# Nanobody mutants against Hcp

The target was the type VI secretion system tube protein Hcp from Candidatus Rokubacteria bacterium.

Target sequence: MAESIWIKVDGCKGEATDSKHTDEIDVDTWHWGLAAPIDPAGTGLSAGETTASALTVSKTFDMASPNLILFCASQKPLGKVVLTQRKRGDSPIENVKITMENAVVASVQDSGSGDGVPVTESVAFAFTGVSIEYTPQKDDGTAGAAVTAGWDFAKNQKK

Starting nanobody, numbered sequentially: QVQLVESGGGSVQAGGSLRLSCAASGYTRLILLMAWFRQAPGKGDERVAVIITFTGDTNYADSVKGRFTISQDNAKNTVYLQMNSLKPEDTALYYCASFYLTPSLIHERNWGQGTQVTVSS

All complexes were modelled, and the binding outcomes drawn from them are predictions rather than measurements.

Mutant 1. The swaps were L to I at position 32 and I to S at position 106. The predicted verdict was destabilizing for binding, so the starting design remained the reference. In CDR1, L32 had rested on target A126, and in CDR3, I106 on target S53. Both replacements only grazed the surface, suggesting that a shifted branch and a shorter side chain fitted less snugly.

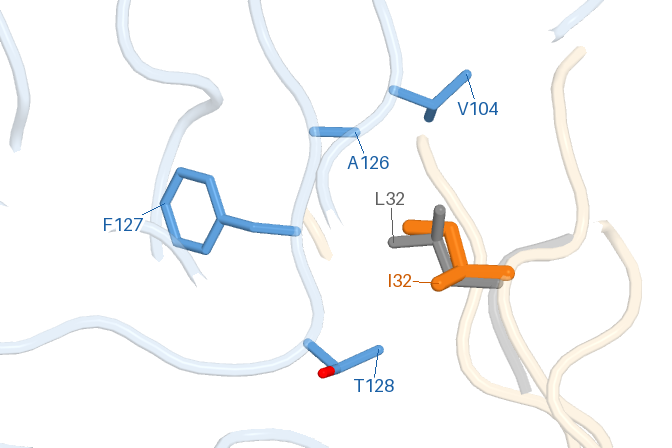
L to I at position 32, with the old side chain gray, the new one orange, and target V104, A126, F127 and T128 blue. Dashes in these pictures mark polar contacts in a single prediction; the discussion ignores those that don't recur across predictions.

Mutant 2. With T to I at position 55 and H to M at position 107, predicted affinity improved, and this became the reference. In CDR2, I55 settled against target P77 and N102, where threonine had only brushed P77. M107 gave up histidine's side-chain hydrogen bonds but kept the backbone bond to target A52 and the packing against A52, A126 and F127. Either swap may have supplied better nonpolar contact.

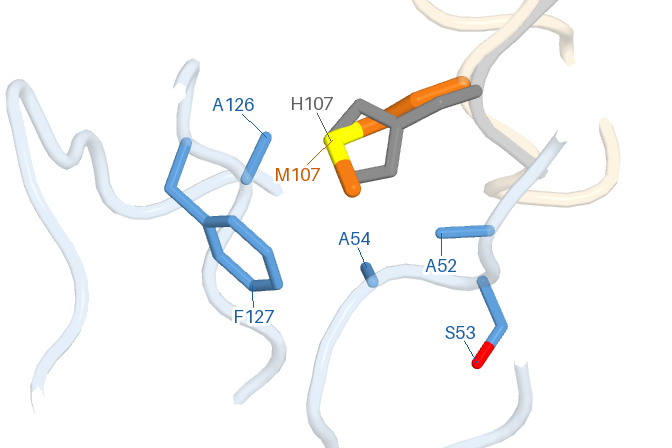
H to M at position 107, beside target A52, A126 and F127.

Mutant 3. R to V at position 29 and L to V at position 101 came out about level with the reference in the prediction, and were not kept. Binder residue 29 traded a hydrogen bond to target A106 for one to Q75 and packed against A106, while residue 101 largely withdrew from A106. The changes may have cancelled.

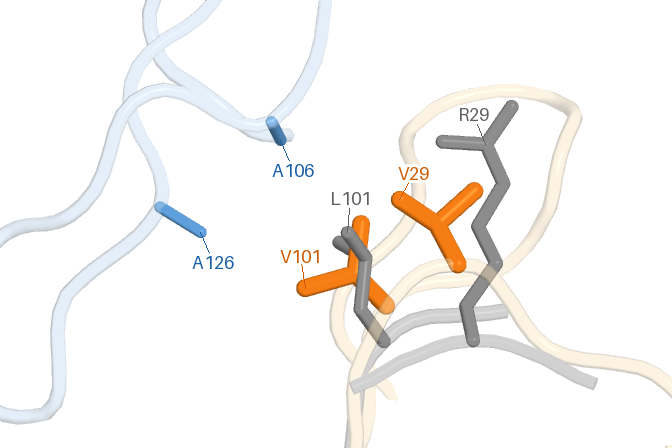
R to V at position 29 and L to V at position 101, with target A106 and A126.

Mutant 4. L to F at position 33, within CDR1, was predicted to favor binding and was carried forward. Leucine had touched target T128 and A154; phenylalanine held both and also reached F153. The gain belonged to this one swap, probably because the larger ring covered more of a nonpolar patch.

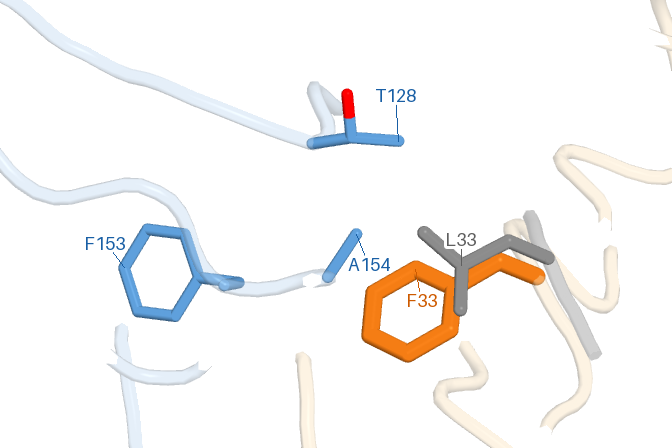
L to F at position 33, with target T128, F153 and A154.

Mutant 5. With V to I at position 50 and M to Y at position 107, the modelled interaction lost a great deal of strength against the reference. I50 gained packing against target A154 and K155, and Y107 bonded to the target F127 backbone. However, binder F33 lost target T128, and binder R47 lost its bond to A154. The extra bulk may have displaced established contacts.

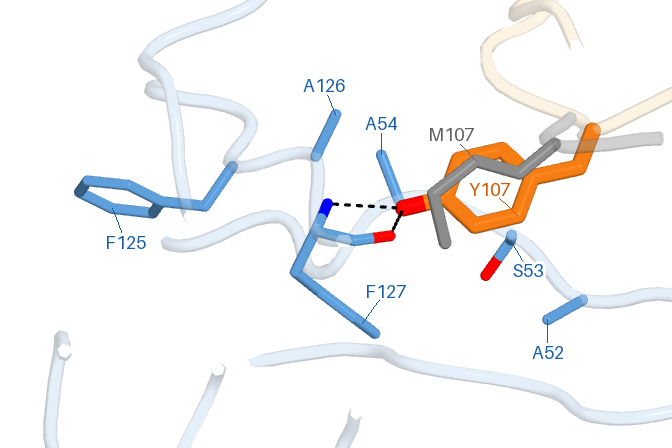
M to Y at position 107, among target A52, S53, A54, A126 and F127.

Mutant 6. The mutant with E to Y at position 108 and R to I at position 109 was predicted to be a far weaker binder than the reference. Y108 gained packing against target T51. I109 still touched target E49 but lacked arginine's salt bridge to it and its hydrogen bonds to the T50 and F153 backbones. Those polar losses seemed the likelier cause.

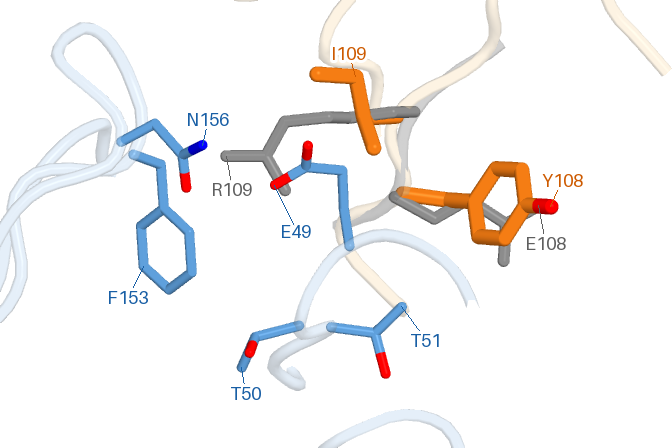
E to Y at position 108 and R to I at position 109, near target E49, T50, T51 and F153.

Mutant 7. The swaps were F to Y at position 54 and I to Q at position 106. The computed verdict was stabilizing for binding, and both entered the reference. Y54 kept target P77 and N102, added V104 and T128, and hydrogen-bonded to the N102 backbone. Q106 lay against target S53 as isoleucine had. The contacts pointed to the new hydroxyl, though neither swap was isolated.

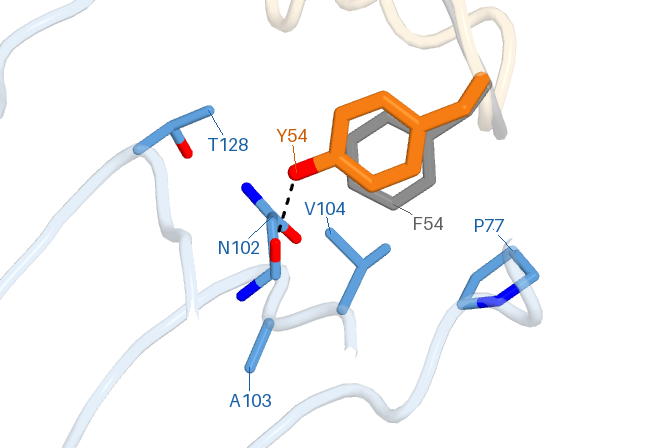
F to Y at position 54, with target P77, N102, V104 and T128.

Mutant 8. After F to Y at position 99 and M to W at position 107, predicted affinity fell far below that of the reference. Binder residue 99 left target F153 and hydrogen-bonded to E49, while W107 spread onto T51 and F153. Binder L30 and L32 both lost contacts, so the large indole may have crowded the interface.

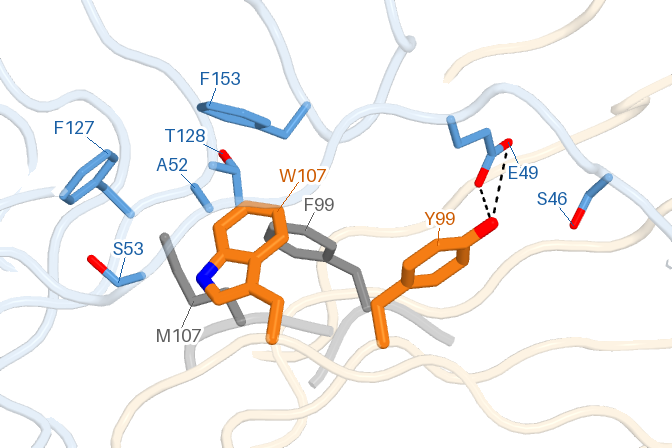
F to Y at position 99 and M to W at position 107, with target E49, A52, F127 and F153.

Mutant 9. Y to S at position 54 came out behind the reference in predicted binding. Serine only skimmed target P77, giving up tyrosine's broad packing and its bond to the N102 backbone. A hydroxyl was apparently not enough without a ring to extend its reach and cover the surface.

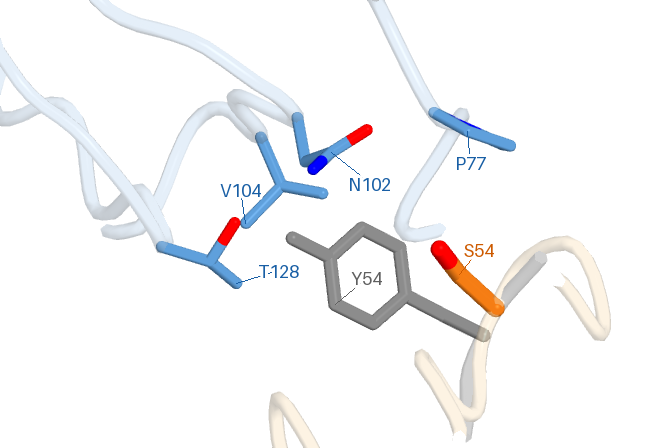
Y to S at position 54, with target P77, N102, V104 and T128.

Mutant 10. Together, F to L at position 33 and M to Y at position 107 were predicted to disfavor binding. The return to leucine removed that residue's contact with target F153, undoing the swap from mutant 4. Y107 added hydrogen bonds to target T51 and F127, yet these did not rescue the pair. Its own effect remained unresolved.

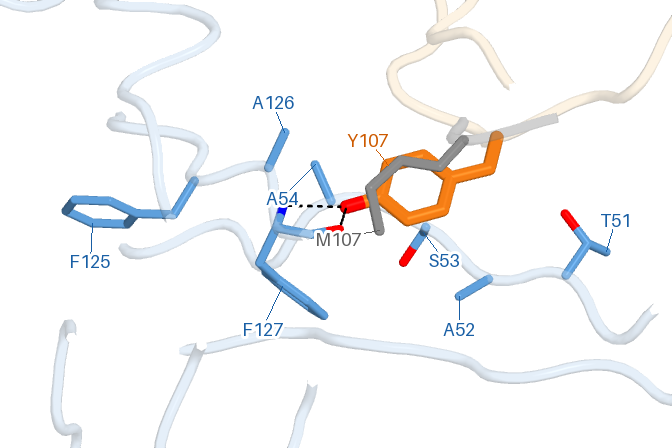
M to Y at position 107, beside target T51, A52, A126 and F127.

Mutant 11. With L to R at position 30 and I to M at position 55, the computed interaction lost strength against the reference. R30 kept target V104 and added a hydrogen bond to Q75, while M55 kept P77 and N102. These local contacts did not explain the decline, although elsewhere binder L32 slipped off target F127 and T128, and binder F37 off target L45.

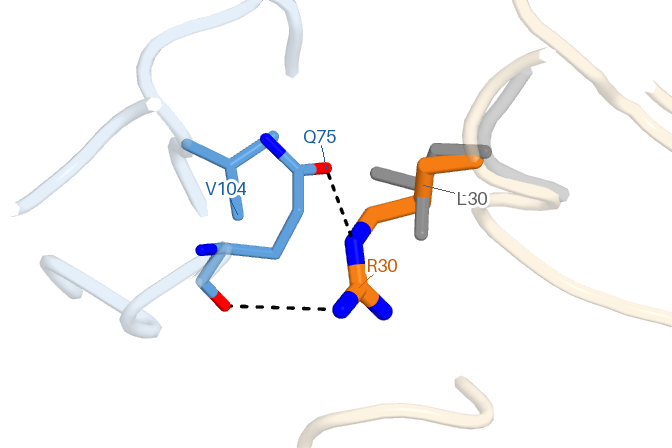
L to R at position 30, with target Q75 and V104.

Mutant 12. Against the reference, the mutant with V to I at position 50 and I to L at position 55 was expected to be the weaker binder. I50 still met target A154, and L55 still met target P77 and N102. The unchanged contacts offered no explanation.

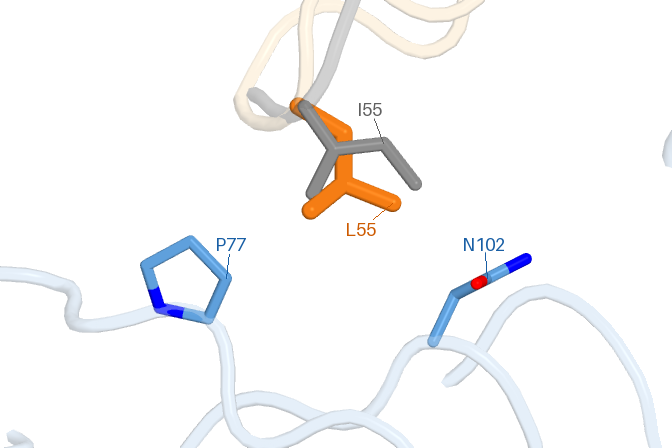
I to L at position 55, next to target P77 and N102.

Mutant 13. The swap was L to P at position 105, and the predicted verdict was strongly destabilizing for binding. The backbone hydrogen bond to target A54 survived, but the side chain left target S107 and A124 for A54 and A106. Proline's compact ring probably lacked the necessary reach, and may also have constrained CDR3.

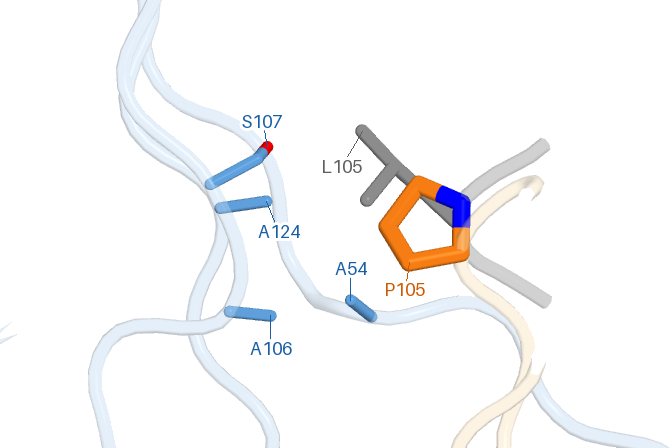
L to P at position 105, with target A54, A106, S107 and A124.

Mutant 14. With Y to Q at position 54 and R to W at position 109, predicted affinity diminished relative to the reference. Q54 bonded to the target Q75 backbone but kept none of tyrosine's packing. W109 retained the bond to target T50 while losing the E49 salt bridge and the F153 bond. Either the missing ring at 54 or the missing charge at 109 could have been responsible.

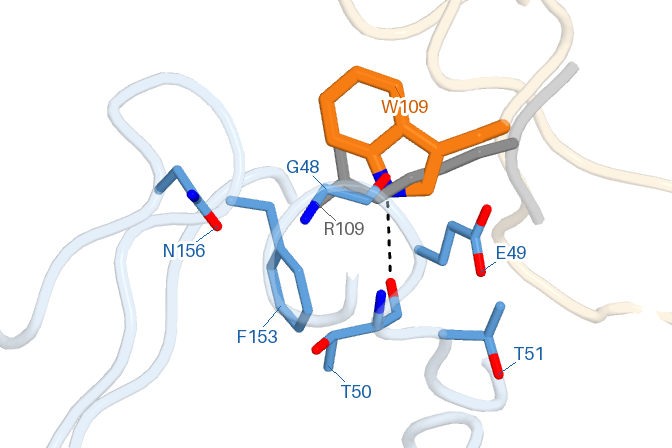
R to W at position 109, near target E49, T50, T51 and F153.

Mutant 15. L to W at position 30 and V to L at position 50 heavily disfavored binding in the model. Binder residue 30 moved from target V104 to A106, while L50 stayed against target A154. Binder L32 and F37 lost the same contacts as in mutant 11. Added bulk was a plausible cause, but could not be traced to one site.

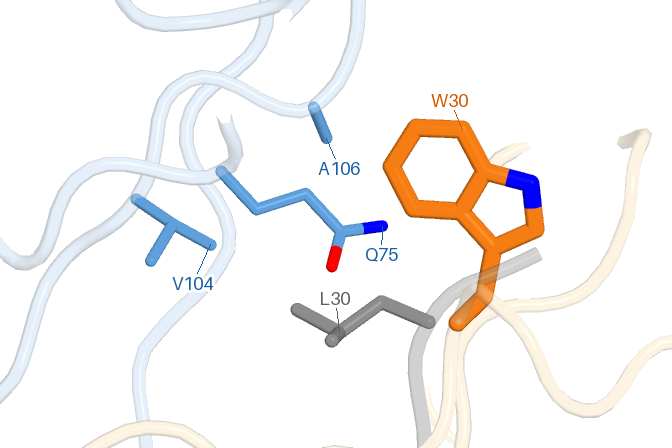
L to W at position 30, with target Q75, V104 and A106.

Mutant 16. With L to V at position 105 and R to T at position 109, the predicted interaction was far weaker than in the reference. V105 kept its backbone bond to target A54 but no longer reached S107 or A124. T109 touched target E49 without arginine's salt bridge or hydrogen bonds. Both side chains seemed too short for their sites.

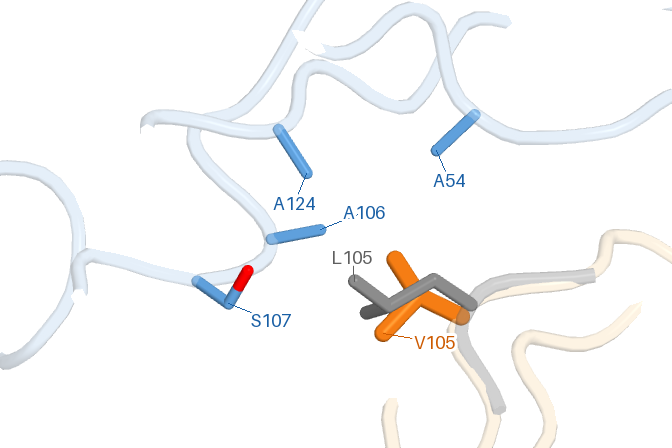
L to V at position 105, with target A54, S107 and A124.

Mutant 17. L to Q at position 32 was computed to bind far more weakly than the reference. Leucine had lain across target A126, F127 and T128, whereas glutamine held only A126. Binder F37 and D45 also parted from target L45. A polar amide probably paid a cost for shedding water here without gaining a hydrogen bond.

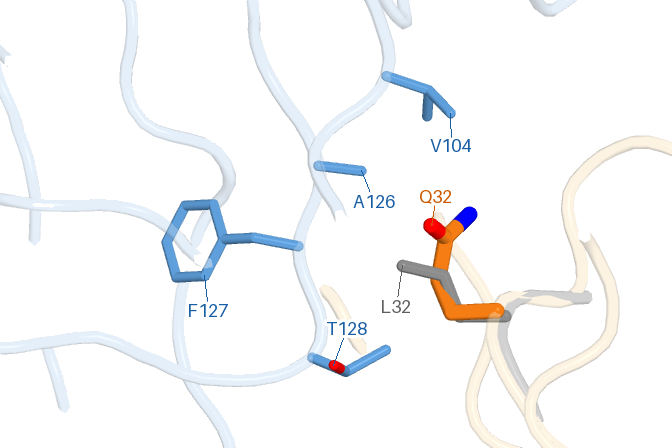
L to Q at position 32, with target A126, F127 and T128.

The best design overall was mutant 7, predicted to bind far better than the start, with a confidently modelled interface. It carried L to F at position 33, F to Y at 54, T to I at 55, I to Q at 106 and H to M at 107.

Final sequence: QVQLVESGGGSVQAGGSLRLSCAASGYTRLILFMAWFRQAPGKGDERVAVIITYIGDTNYADSVKGRFTISQDNAKNTVYLQMNSLKPEDTALYYCASFYLTPSLQMERNWGQGTQVTVSS

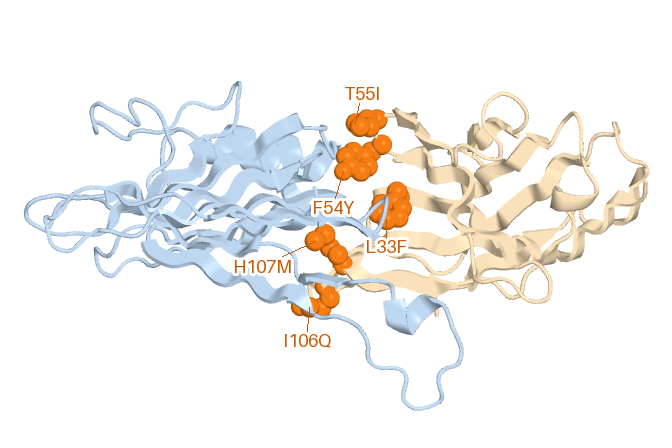
The final complex, with the target pale blue, the binder pale orange and the side chains that differ from the start as orange spheres.

For this target, the predictions favored closely fitted nonpolar side chains supported by a few polar anchors. Single swaps gave the clearest evidence: leucine at binder position 32 against target A126 to T128, phenylalanine at 33 reaching F153, tyrosine at 54 over P77 and N102, and leucine at 105 reaching S107 and A124. Paired swaps suggested, less firmly, isoleucine at 55 beside target P77, flexible methionine at 107 against A52, A126 and F127, and arginine at 109 for E49 and the nearby backbone. Binder residues 105 and 107 also paired their backbones with target A54 and A52.

The predictions disfavored a polar residue at binder position 32, short side chains at 54 or 105, and combinations that removed the charge at 109, enlarged 30 or 50, or put tyrosine or tryptophan at 107. New hydrogen bonds often failed to improve predicted binding when established packing was lost alongside them.